Mutating a minibinder against a tail assembly chaperone

The starting design is a 90-residue minibinder with three helices. It lays its second helix across a largely helical surface of its target, a tail assembly chaperone from Arequatrovirus.

Target sequence: MASYSLDDIRAAADAKYSSTDITVDEKTTARLLNPLRLSKEKREELQGIQDRMDSEGVDQEALLAEAIMIVVDHPVKGKALLKAVAGDLAVLAQIFNTYIEGAQVGEASASAA

Starting design: SSILRSLLDSVFAKAIRLFREARRIRRRRRRREEDEEEAAEAEEEEESARLLAFLYFILFRVLARRLGDAVAGRQRYLIRKYRRAMRASQ

Folding the sequences together gives this model.
Amino acid sequence: MASYSLDDIRAAADAKYSSTDITVDEKTTARLLNPLRLSKEKREELQGIQDRMDSEGVDQEALLAEAIMIVVDHPVKGKALLKAVAGDLAVLAQIFNTYIEGAQVGEASASAA
Amino acid sequence: SSILRSLLDSVFAKAIRLFREARRIRRRRRRREEDEEEAAEAEEEEESARLLAFLYFILFRVLARRLGDAVAGRQRYLIRKYRRAMRASQ
């Protein structure tokens, strides 16, 4: 039976739990990590957003930007992505929707027109 | 209608589907307790579905607030679905 290296196991996880790559410009690609690839602390931060959505005075659009910063592979790239979005909620919402759709395991063949 | 309105309707449906999927996986997992490897994979699938449903729920709430959507019933329904899913994971 063949053994597996840590690199082989990482490659299998990457294939199963896909990240979403968003090209910001020629030099910058922001990688939004599949939720199951996040550390426990990051997953808890995501869940904490729900509690804060009910807080008085919260800017809910800023919470979407915060969610992006939680799931991005690098904070600098996340900031570049958000700067390029420039507060356009339609673009931000579509990015978030695309990320969620791409993170679903086993959903590619289930799409209906 | 606007792009945001169309997205709001779509996101509501997707959140419901994923909460239901997580519940379906949980029921399958409980019936197949004897296979430890299969149970671990099902646990990951359930966790993934719950997290993604939660992310759609966040998106829905932001869109509903921005559009001034009067469909408070849909928001209350999703809140109940989310709370049920979080209790079931305990």
């Amino acid at each position: 039976m063949a053994s597996y290296s840590l690199d082989d196991i990482r490659a299998a996880a990457d294939a199963k739990y896909s990240s979403t790559d968003i090209t910001v410009d020629e030099k910058t690609t922001a990688r939004l990590l599949n939720p199951l690839r996040l550390s426990k602390e990051k997953r808890e931060e995501l869940q904490g957003i729900q509690d804060r959505m009910d807080s008085e005075g919260v800017d809910q659009e800023a919470l979407l930007a915060e969610a992006i910063m939680i799931v991005v592979d690098h904070p600098v790239k996340g900031k570049a992505l958000l700067k390029a979005v420039a507060g356009d909620l339609a673009v931000l919402a579509q990015i978030f929707n695309t990320y969620i759709e791409g993170a679903q395991v086993g959903e590619a063949s289930a799409s209906a027109a | 209608s606007s792009i945001l309105r169309s997205l709001l309707d779509s996101v509501f449906a997707k959140a419901i589907r994923l909460f239901r999927e997580a519940r379906r996986i949980r029921r399958r997992r409980r019936r197949r307790e004897e296979d430890e490897e299969e149970a671990a994979e099902a646990e990951e699938e359930e966790e993934s579905a719950r997290l993604l449903a939660f992310l759609y729920f966040i998106l829905f709430r932001v869109l509903a607030r921005r559009l001034g959507d009067a469909v408070a019933g849909r928001q209350r329904y999703l809140i109940r679905k989310y709370r049920r899913a979080m209790r079931a994971s305990q």

The binder's Leu52, Leu55, Ile58 and Leu59 meet a nonpolar stretch of the target that includes Leu46, Met53, Leu64, Phe96 and Ile100, with salt bridges around the edges. All structures and outcomes here are computed rather than measured. Each variant is built on the current lead and compared with it.

In this binder, L7Y/V11Q is predicted to reduce binding sharply. The binder's Leu7, in the first helix, rests on the target's Ala93 and Asn97, while its Val11 only grazes Asn97. The variant cannot be placed reliably, so crowding by the larger tyrosine is only a guess.

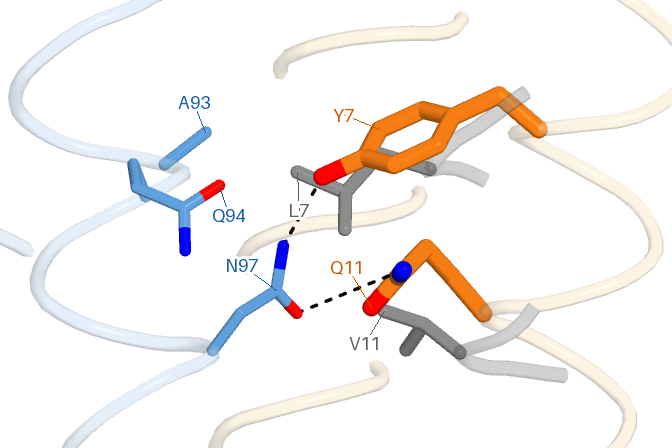
L7Y/V11Q near the target's Ala93, Gln94 and Asn97, with old side chains gray, new ones orange and target residues blue. Dashes in these pictures mark polar contacts in a single prediction; a bond that most other predictions lack is treated as absent in the text.

The predicted affinity of L52M/F54W comes out far behind. Methionine loses leucine's contact with the target's Ile100, while tryptophan reaches the same residues as phenylalanine. A salt bridge to the target's Lys16 also disappears, but these changes do not clearly explain so large a drop.

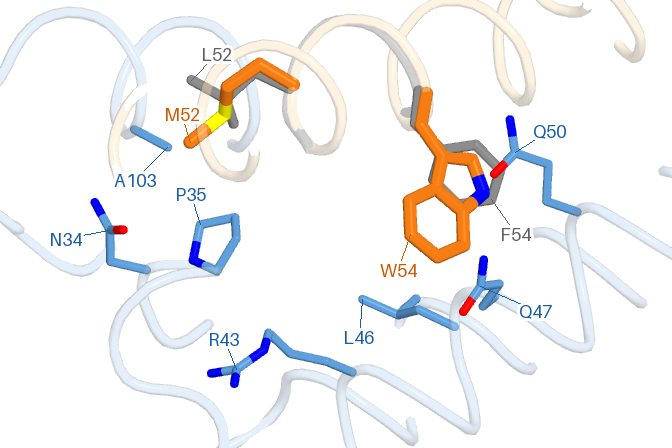
L52M/F54W with the target's Pro35, Leu46, Gln47, Gln50 and Ala103.

L52K/R83K is modelled as a stronger binder and becomes the current lead. Lys52 gives up leucine's contacts with the target's Pro35 and Gln104, but keeps Ile100 and hydrogen-bonds to the backbone of Ala103. Lysine can suit such a site because its carbon chain covers nonpolar surface while its tip reaches a carbonyl. Neither residue at binder position 83 makes lasting contact, so Lys52 is the likelier cause.

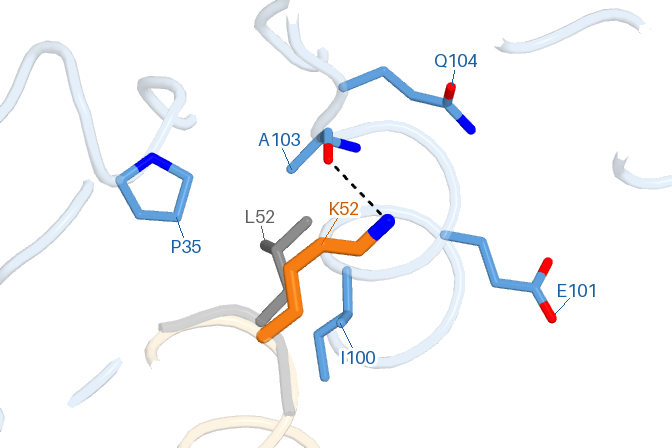
L52K beside the target's Pro35, Ile100, Ala103 and Gln104.

L55I/L59I greatly reduces predicted binding and leaves the binder's placement uncertain. Between them, the leucines cover the target's Leu46, Ala93, Phe96, Asn97 and Ile100. Isoleucine is just as hydrophobic but branches nearer the backbone, so shape may matter here.

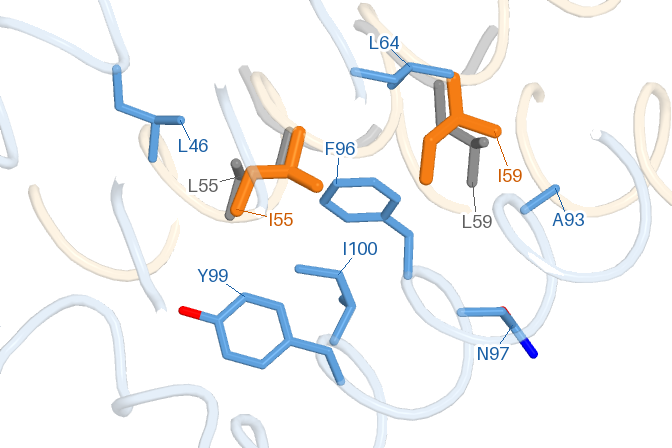
L55I/L59I among the target's Leu46, Ala93, Phe96 and Ile100.

For E47R/I58H/V62L/L63M, computed affinity falls far short of the lead, and no dependable complex emerges. The binder's Glu47 pairs with the target's Arg43, which arginine could repel. Histidine also brings polarity to the contact with the target's Met53, though no single mutation can be blamed.

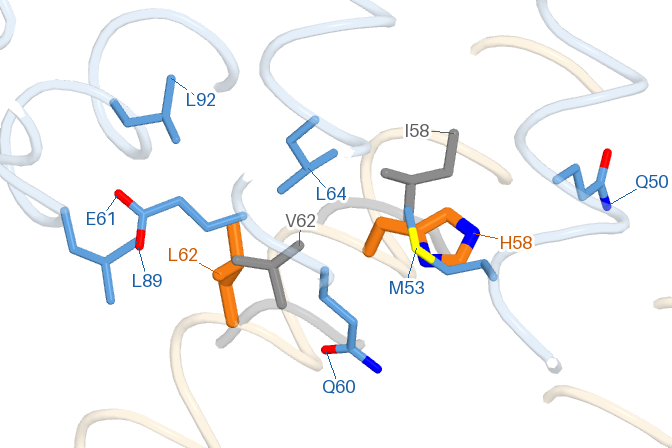
V62L and I58H near the target's Met53, Gln60, Leu64 and Leu89.

S48V/L59W is expected to be a much weaker binder, with no clear binding position. In the lead, Ser48 touches the target's Leu36, and Leu59 sits against its Ala93, Phe96 and Asn97. Tryptophan may be too large for that central site.

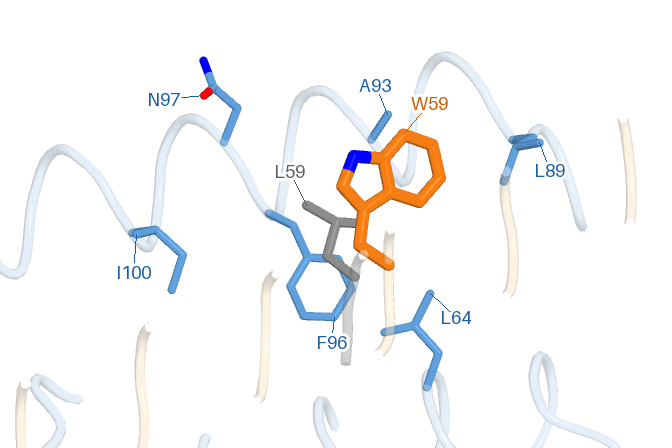
L59W among the target's Leu64, Ala93, Phe96 and Asn97.

L51Y/R61K strongly lowers modelled binding. Lys61 preserves arginine's contact with the target's Met53 and its salt bridge to Asp54. Tyr51, however, trades the target's Pro35 for Arg43, and the binder's Glu47 loses its hold on Leu36 and Arg43. That disturbance makes tyrosine the more plausible cause.

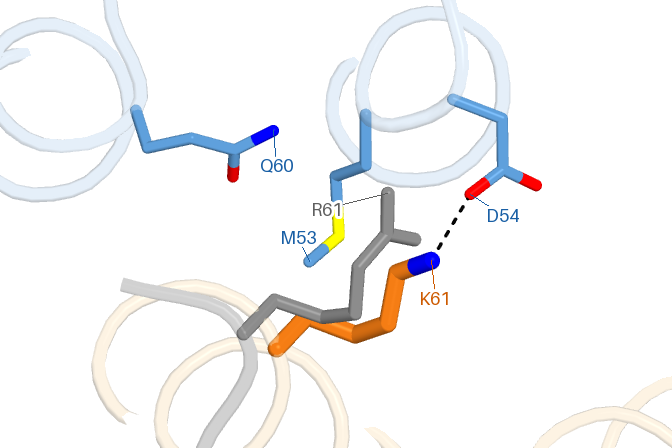
R61K beside the target's Met53, Asp54 and Gln60.

The affinity of E44Y/Y56I/R61S/R66Y is predicted to trail far behind, and its placement is unresolved. The original side chains hydrogen-bond to the target's Tyr17, cover Ile100, pair with Asp54 and touch Leu89, respectively. With all of them changed together, their contributions cannot be separated.

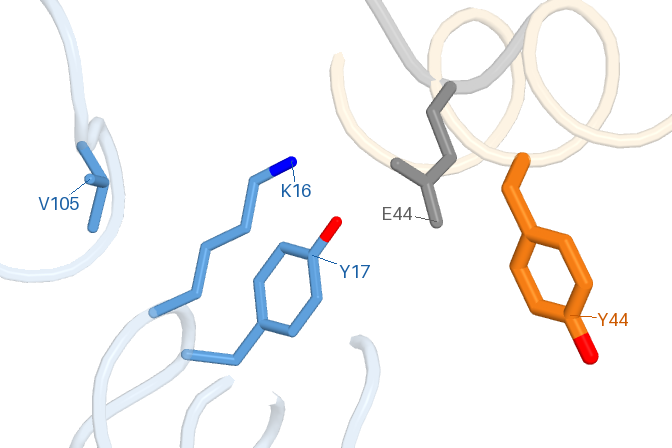
E44Y near the target's Lys16, Tyr17 and Val105.

I58M/Y82F is computed to be a far weaker binder. Met58 keeps the target's Met53 and adds Ile49, and the binder's Lys83 gains a salt bridge to Asp54. Phe82, lacking tyrosine's hydroxyl, only brushes the target's Gln50. The contacts do not account for the size of the loss.

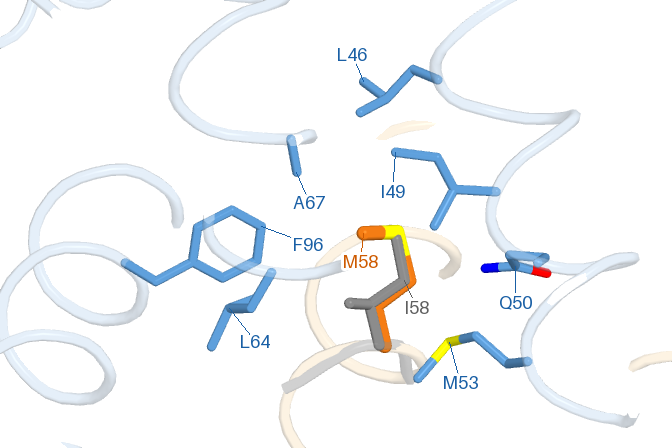
I58M among the target's Ile49, Met53, Leu64 and Phe96.

K14W/R66Q cuts predicted binding steeply and yields no trustworthy complex. The lead's Lys14 pairs with the target's Glu101, and its Arg66 lies against Leu89. Added bulk or lost positive charge could be responsible.

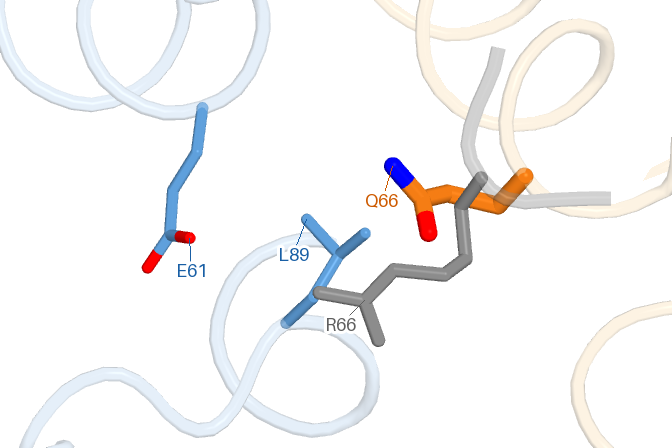
R66Q near the target's Glu61 and Leu89.

The modelled affinity of S1D/K14S/S48F/F54L comes out ahead, and all four mutations carry forward. Where Ser48 reached only the target's Leu36, Phe48 also meets Pro35, Ala103, Gln104 and Val105. The ring probably fills surface that serine left open, although its effect is not isolated. Leu54 keeps the target's Gln50 and exchanges Gln47 for Leu46, and Asp1 has no lasting contact. Ser14 gives up the salt bridge to the target's Glu101, so that pairing appears dispensable.

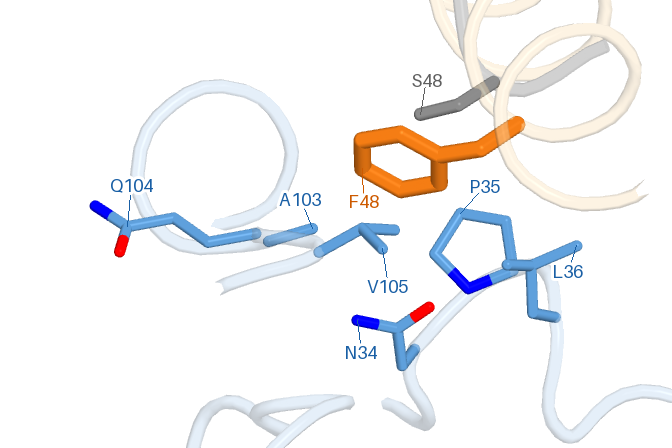
S48F with the target's Pro35, Leu36, Ala103, Gln104 and Val105.

L59W/R65L is predicted to be a much poorer binder, and its placement is unreliable. The lead's Leu59 now also touches the target's Leu64 and Ile100, while its Arg65 lies against Gln60. Tryptophan at 59 has accompanied a steep drop with different partners, which strengthens the case for crowding.

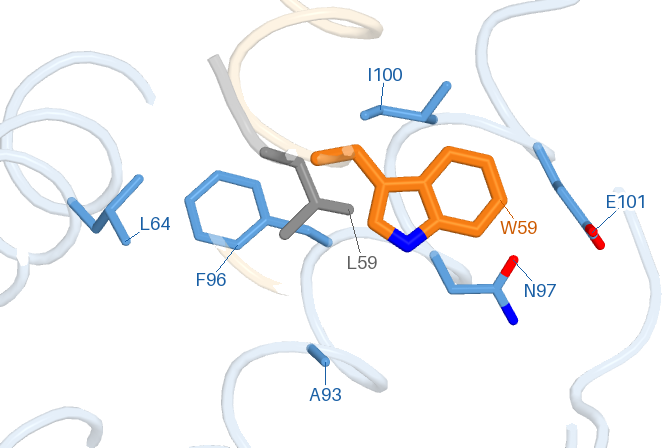
L59W surrounded by the target's Leu64, Ala93, Phe96, Asn97 and Ile100.

F57Y/V62A boosts predicted binding and becomes the current lead. Tyr57 keeps the ring against the target's Gln50 and adds a hydrogen bond to Asp54, a good match for a hydroxyl. Ala62 retains the target's Leu64 but releases Gln60. The binder's Ile58 now reaches Leu64 too, and its Arg61 hydrogen-bonds to the backbone of the target's Met53, so the smaller residue may let the helix settle. Either mutation could supply the gain.

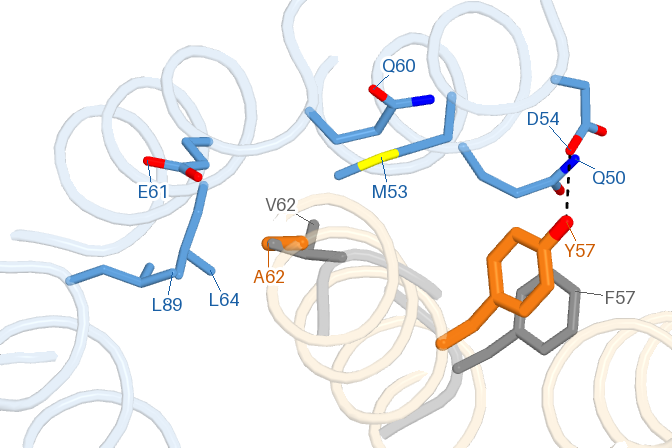
V62A and F57Y near the target's Gln50, Asp54, Gln60 and Leu64.

The computed affinity of S10E/A49I comes out about even, and the lead stays. Ser10 only skims the target's Glu101. Glu10 gains a hydrogen bond to the target's Asn97 but puts a negative charge near Glu101, and these effects may cancel. Binder position 49 makes no persistent contact either way.

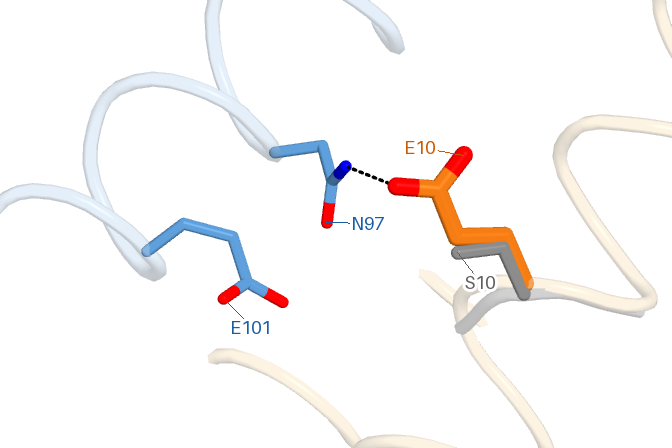
S10E beside the target's Asn97 and Glu101.

R65G/R84A is modelled as a roughly equally effective binder and is not kept. Glycine loses Arg65's salt bridge to the target's Asp59 and most of its contact with Gln60, while binder position 84 stays out of the interface. This peripheral pairing seems to add little, perhaps because water competes for the charges.

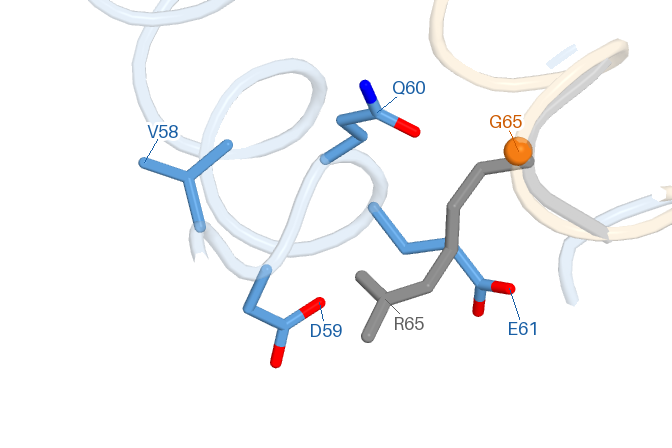
R65G near the target's Asp59, Gln60 and Glu61.

L59V/A62Q is expected to weaken binding greatly, and gives no convincing complex. Valine may underfill Leu59's site against the target's Phe96, while glutamine puts a longer, polar side chain beside the target's Leu64.

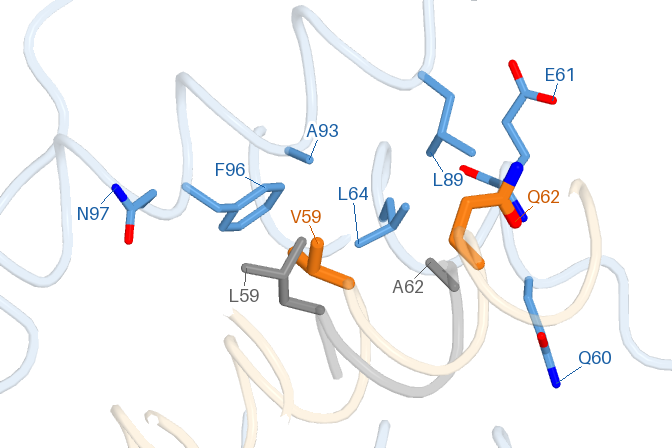
L59V/A62Q among the target's Gln60, Leu64, Ala93 and Phe96.

The best design combines L52K/R83K, S1D/K14S/S48F/F54L and F57Y/V62A. It is predicted to bind far better than the starting design, with a confidently modelled interface.

Final design: DSILRSLLDSVFASAIRLFREARRIRRRRRRREEDEEEAAEAEEEEEFARLKALLYYILFRALARRLGDAVAGRQRYLIRKYKRAMRASQ

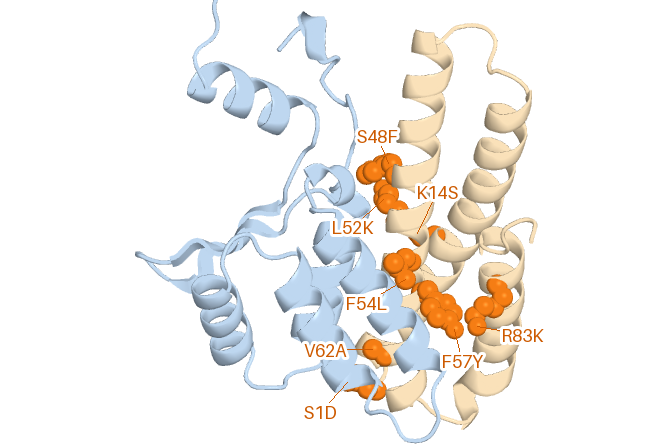
The whole final complex, with the target pale blue, the binder pale orange and side chains that differ from the start as orange spheres.

For this target, the predictions favor a closely fitted nonpolar core on the binder's second helix: Leu55, Ile58 and Leu59 against the target's Leu46, Met53, Leu64, Phe96 and Ile100. Leucine at 59 has the most support, since every variant with a bulkier or beta-branched residue there fares much worse, though always alongside other mutations.

Around that core, they favor an aromatic ring at binder position 48 for the target's Pro35, Leu36 and Val105, and leucines at 51 and 54. Position 62 appears to suit a small side chain. The favored polar residues have specific partners on the target: Lys52 with the backbone of Ile100 and Ala103, Tyr57 and Arg61 with Asp54, Glu44 with Tyr17, and Glu47 with Arg43.

The salt bridges from binder positions 14 and 65 look optional. The predictions argue against enlarging or reshaping the core, and against assuming that an extra contact improves the fit.